# Fitting a minibinder to serine acetyltransferase

The binder covers a surface of bacterial serine acetyltransferase formed by an N-terminal helix and neighbouring loops, where nonpolar side chains lie among charged groups and exposed backbone. All structures and outcomes here are computed, and none comes from an experiment.

Target sequence: MEKLKQIYYRARYHGPFQDWKVNKGNFKGRIVLFLFRIASFVRKNPVLTVLFIWYLALYRIIIEWIFNIEINWHVRAGKSLKLNHGHGSVIEASTVFGNNCTIRHLTTISNKLLPDGTYSLSPRIGNNVDIGVNAIILGDIEIGDNAIIGAGAVVTKSVPPNCVMVGNPARLLKKVYSQHSIN

Starting binder, 68 residues: MSEWVKRKLKKVAEEIKRRAKEKGKNPEKAEKAFEEMVKMMDGQDGYFIYTNLKDDPDFFIEEYLKDQ

Modelled complex:
Amino acid sequence: MEKLKQIYYRARYHGPFQDWKVNKGNFKGRIVLFLFRIASFVRKNPVLTVLFIWYLALYRIIIEWIFNIEINWHVRAGKSLKLNHGHGSVIEASTVFGNNCTIRHLTTISNKLLPDGTYSLSPRIGNNVDIGVNAIILGDIEIGDNAIIGAGAVVTKSVPPNCVMVGNPARLLKKVYSQHSIN
Amino acid sequence: MSEWVKRKLKKVAEEIKRRAKEKGKNPEKAEKAFEEMVKMMDGQDGYFIYTNLKDDPDFFIEEYLKDQ
């Protein structure tokens, strides 16, 4: 089991520059994601975690305190993550992104306090999801492929693929016909 | 792991089985290996794997059987 999982993650790692192209014109975002990808890669290997412990400590200081962006190194993100500005965003550790997602500034993606006093997992976000500025996405929910989350939307329920969600609480504005909605 | 994620991973397992058969590999061995990998994962790992494999299931077959 551990061997197969490590083979999968090793083979799917596309290098620390996998987000570089989509962040053209946003050098801060390029730096943030470069550092994130290295930290994420290091944290998946116990030997590397020990060898690079000081890098991991500095990552937290640099990203959180200097750049004011909280992307936990445990976040699972597919390739080509786009960061439009990004400041003031908080992305909780258990968050999952698919490929080609866009995050903007002042966005919170996090878990939710449950009635029994424990915390849920964070959202699972599919491929090609576009998340607007100041969006709030909370809880153990799924955001379908090609969804668009409008600026200022508060999403606490799962979103089907190809939906545009707006408002607080978030409501379906319309469906988009996606070229990528095959199977 | 949620039932939704479990259903999606079953679909990937079925596609892995089908593609292993087309490649002349042991389809039950490939499916079983994938299911063992998934069994020990939390729901977030499961969804990440689903999202990355749904469009590229041959990747698992090629990487796993390369080591076997």

Each design makes replacements in the running best binder and is compared with it. Replacements carry forward only where stated.

## Helices 3 and 4 of the binder

What does N52Q do in helix 3?

Prediction: With N52Q, the modelled interaction gets much stronger. Binder Asn52 only grazes target Asn99, whereas Gln52 hydrogen-bonds to it. The extra methylene probably brings the amide within reach. This design becomes the running best.

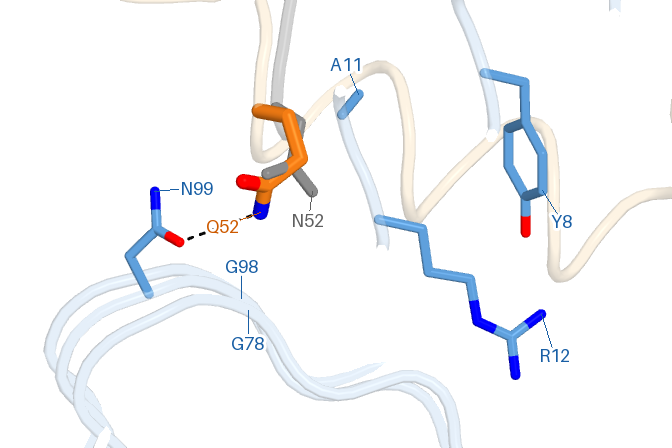
N52Q near target Gly98 and Asn99, with the old side chain gray, the new one orange and target residues blue. Throughout, dashed lines are the polar contacts of just the one model drawn; the text goes by what most predictions agree on, which may be fewer bonds.

How does E63Y fare in helix 4?

Prediction: Computed binding goes down. Binder Glu63 rests against target Ile7 and forms a salt bridge with Arg10. Tyrosine touches both, along with target Gln6, but has no charge to pair. The aromatic ring may suit this site poorly, though the contacts do not settle the cause.

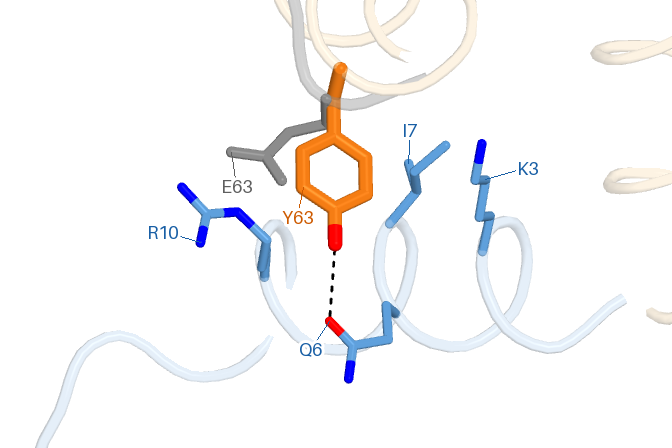
E63Y beside target Gln6, Ile7 and Arg10.

What follows from F48V in helix 3?

Prediction: F48V brings a large predicted loss. Binder Phe48 nestles among target Arg12, Arg76, Ala77, Gly78 and Val96, spanning helix and loops. The valine design cannot be placed reliably, so its contacts are unknown. A short, branched side chain plausibly leaves this space unfilled.

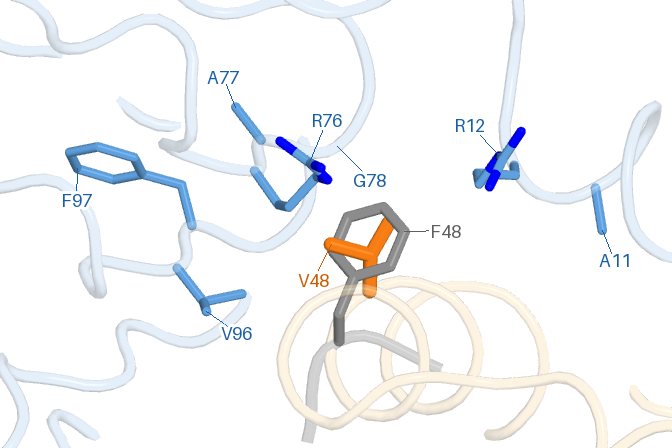
F48V with target Arg12, Arg76, Gly78 and Val96.

And F48W at the same position?

Prediction: The modelled interaction gets much weaker. Tryptophan keeps target Arg12, Arg76 and Val96 but trades Ala77 and Gly78 for Tyr8 and Tyr9. Binder Met37 and Met40 also lose contact with target Ile7 and Leu4, respectively. Taken with valine, this suggests a site closely matched to phenylalanine in size and shape.

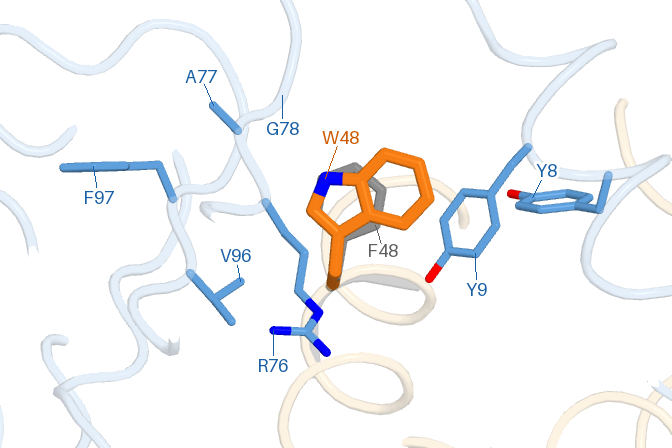
F48W among target Tyr8, Tyr9, Arg76 and Val96.

What is the combined effect of S2D/F60G/Y64Q?

Prediction: Computed binding drops sharply. In helix 4, binder Phe60 and Tyr64 cover target Leu4 and Ile7, and the Tyr64 backbone hydrogen-bonds to target Lys3. Binder Ser2, in a loop, merely brushes target Glu142. None of the new residues holds a steady contact, and the binder shifts. Loss of aromatic packing is a likely cause, but no replacement is tested alone.

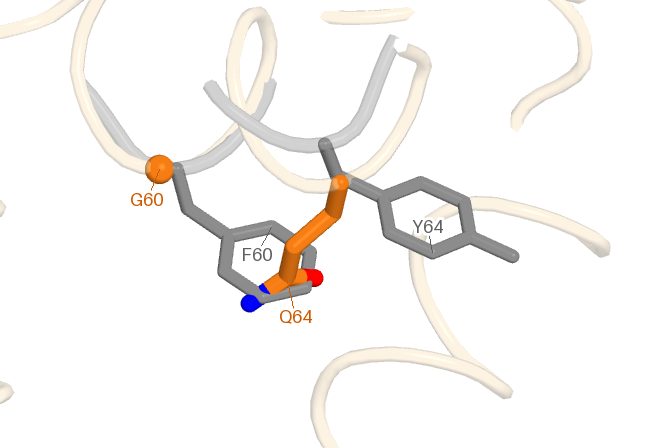
Y64Q and F60G, with the old binder superimposed on the new pose.

## Helix 1 and the border of the interface

How does the complex respond to W4S in helix 1?

Prediction: W4S is predicted to boost binding. Binder Trp4 leans on target Glu142, while Ser4 hydrogen-bonds to it. That glutamate also gains a salt bridge with binder Lys8 and contact with binder Tyr47. A small hydroxyl probably suits the carboxylate and leaves room for other partners. This design is the new running best.

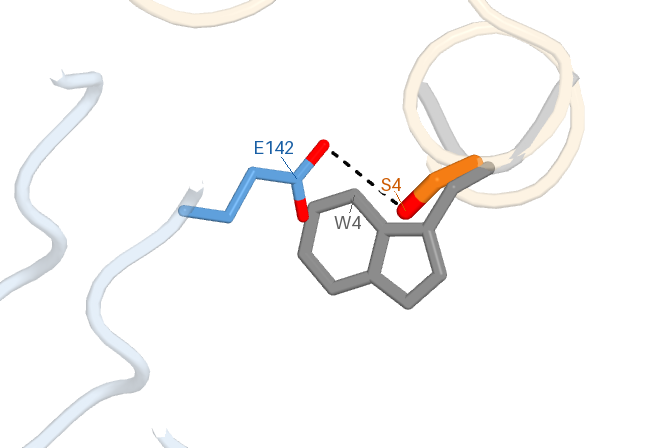
W4S next to target Glu142.

Where does E14K/M41L/L65F lead?

Prediction: Computed binding goes up, and all three replacements carry forward. Their own contacts hardly change: binder position 14 has no steady partner, loop position 41 still meets target Tyr8, and position 65 still skims target Lys3. Elsewhere, binder Met37 reaches target Tyr8, and binder Asp45 gains a salt bridge with target Arg12. The benefit may be indirect and cannot be assigned to one replacement.

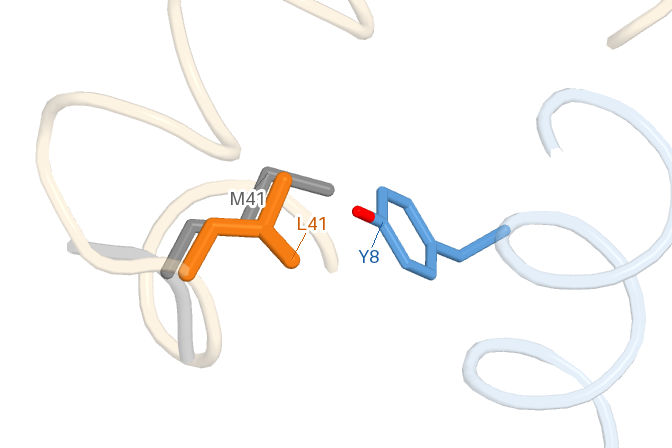
M41L against target Tyr8.

Does K66W in helix 4 alter binding?

Prediction: Computed binding stays about level. Binder Lys66 sits near target Arg10, another positive charge. Tryptophan removes that pairing but only grazes target Lys3, which suggests the repulsion costs little. The running best keeps lysine.

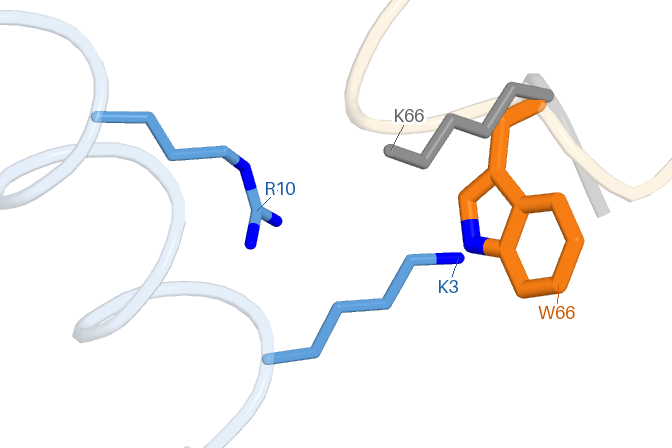
K66W near target Lys3 and Arg10.

## Packing along the target's loops and helix

What happens with Y47V in helix 3?

Prediction: Y47V is predicted to diminish binding. Binder Tyr47 lies across target Val96, Arg124, Ile125, Gly126 and Glu142, hydrogen-bonding to the Gly126 backbone. Valine retains only Val96 and Arg124, and binder Ser4 and Gln44 lose hydrogen bonds too. Tyrosine's reach and hydroxyl appear to support the surrounding network.

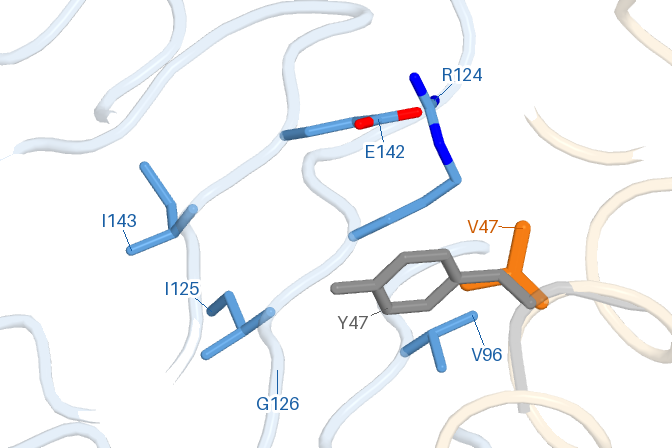
Y47V with target Val96, Arg124, Gly126 and Glu142.

What comes of A33V in helix 2?

Prediction: The modelled interaction is essentially unchanged. Valine settles against target Leu4, which alanine scarcely reaches. However, binder Tyr64 loses that leucine and binder Met37 loses target Tyr8, so the changes may cancel. Ala33 stays.

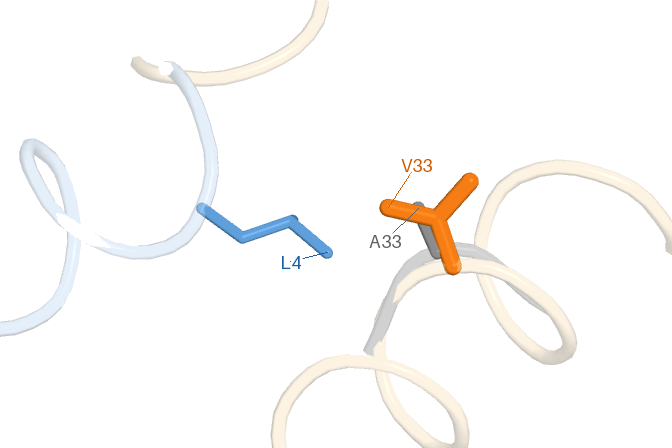
A33V beside target Leu4.

How does the charge reversal E63R play out?

Prediction: There is no clear predicted gain or loss. Arginine keeps contact with target Ile7 while giving up the salt bridge to Arg10. That bridge therefore seems dispensable, and the earlier loss with tyrosine may reflect a rigid ring where a flexible chain fits better. Binder Glu63 is retained.

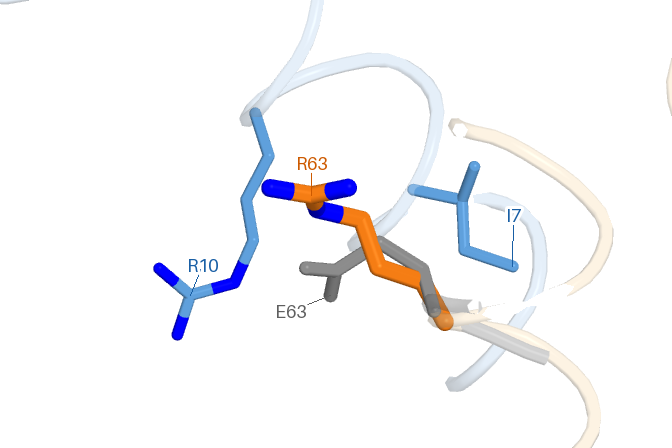
E63R facing target Ile7 and Arg10.

What results from M37W/Q44L/F48Y?

Prediction: The modelled interaction gets weaker. Binder Trp37 and Tyr48 preserve their predecessors' packing and add hydrogen bonds to the backbones of target Leu4 and Ala11, respectively. In helix 3, however, Leu44 cannot make Gln44's hydrogen bonds to target Arg124 and the backbones of Ser94 and Ser122. Those losses may outweigh the additions, although the three effects cannot be separated.

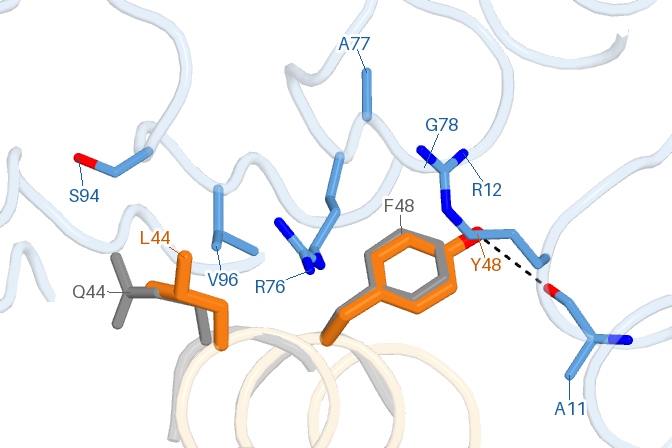
F48Y and Q44L with target Ala11, Arg76, Ser94 and Val96.

How does Q44R/Q52M/E63T compare?

Prediction: This design shows a large predicted loss. Binder Arg44 keeps the backbone hydrogen bonds and pairs with target Asp140, but puts positive charge beside target Arg124. Binder Met52 touches target Asn99 without the hydrogen bond, and binder Thr63 drops the salt bridge to target Arg10. Earlier designs make position 52 a likelier culprit than 63, but repulsion at 44 could also contribute.

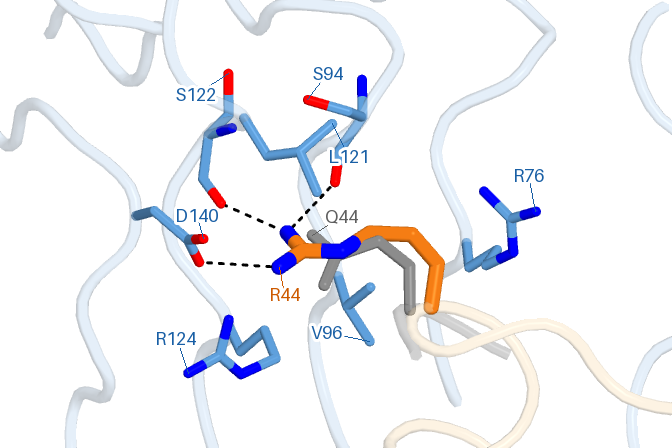
Q44R among target Ser94, Ser122, Arg124 and Asp140.

What does removing a hydroxyl through Y64F do?

Prediction: Computed binding holds roughly steady. Phenylalanine packs less against target Lys3 but keeps the backbone hydrogen bond to it and still covers target Leu4 and Ile7. The ring seems to matter more than the hydroxyl. Tyr64 remains in the running best.

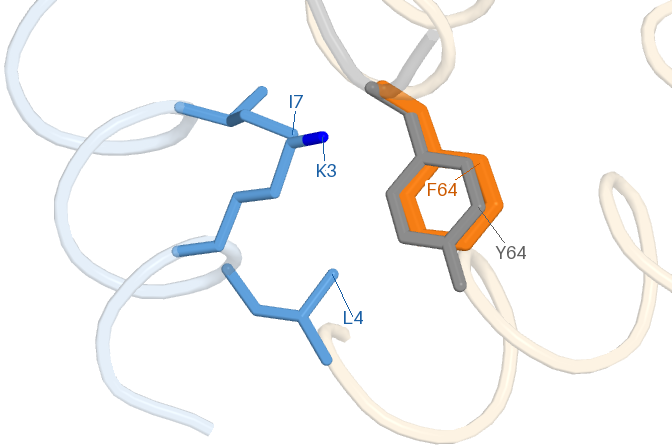
Y64F alongside target Lys3, Leu4 and Ile7.

## Polar side chains of helix 3

What is the effect of D45L?

Prediction: D45L is predicted to diminish binding greatly. Binder Asp45 forms salt bridges with target Arg12 and Arg76 and hydrogen-bonds to Tyr8. Leucine touches both arginines but cannot balance their charge. Binder Asp42 also loses its bridge to Arg76, and binder Met37 and Met40 leave target Leu4. This basic patch appears to need a carboxylate.

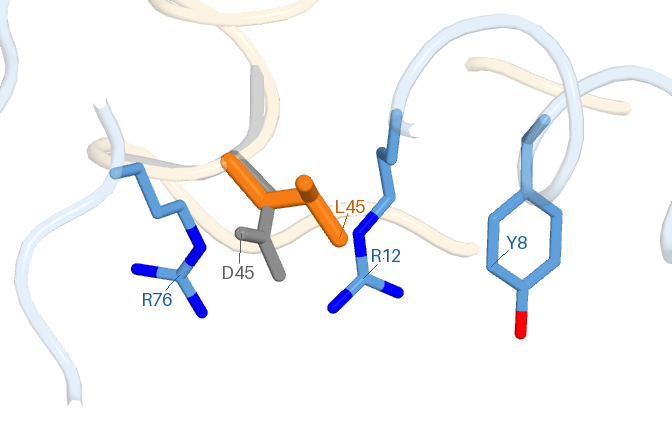
D45L with target Tyr8, Arg12 and Arg76.

What if Q52E turns an amide into an acid?

Prediction: Computed binding goes down. Binder Glu52 keeps a hydrogen bond to target Asn99 and even adds a salt bridge with target Lys79, so the contacts do not explain the result. One possibility is that stripping water from the carboxylate costs more than the bridge returns.

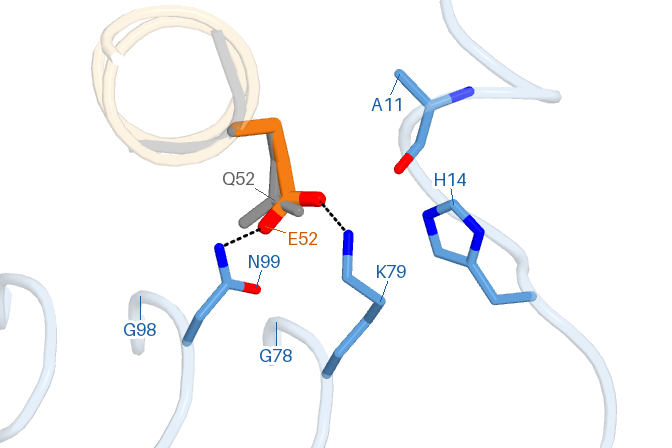
Q52E near target Lys79 and Asn99.

## The whole interface

The best design overall carries W4S/E14K/M41L/N52Q/L65F. Its predicted binding is much stronger than the start's, and its interface is modelled with confidence.

Final sequence: MSESVKRKLKKVAKEIKRRAKEKGKNPEKAEKAFEEMVKMLDGQDGYFIYTQLKDDPDFFIEEYFKDQ

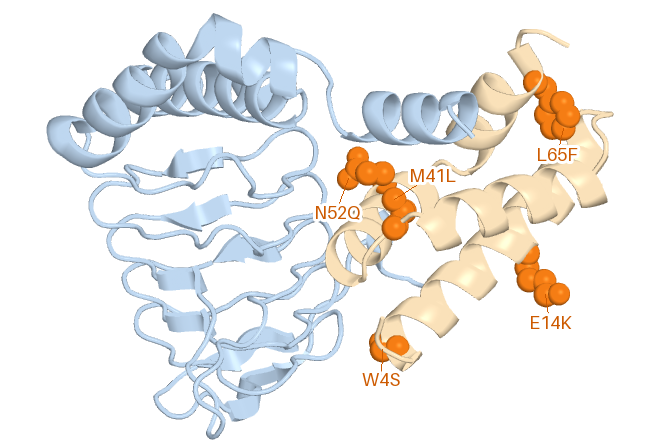
The final complex, with the target pale blue, the binder pale orange and side chains that differ from the start as orange spheres.

The predictions favor a binder anchored by helix 3: an acid at 45 between the target's arginines, tyrosine at 47 along the loop backbone, phenylalanine at 48 and neutral glutamine at 52 reaching target Asn99. In helix 1, they prefer a small hydrogen-bond donor at 4. Combined replacements suggest, less firmly, keeping glutamine at 44 and aromatic rings at 60 and 64 over target Leu4 and Ile7. The binder tolerates valine at 33, arginine at 63, phenylalanine at 64 and tryptophan at 66.

The predictions argue against shrinking binder position 47 or 48, or placing tryptophan at 48, leucine at 45, an acid at 52 or tyrosine at 63. An added contact or salt bridge does not by itself ensure a predicted gain.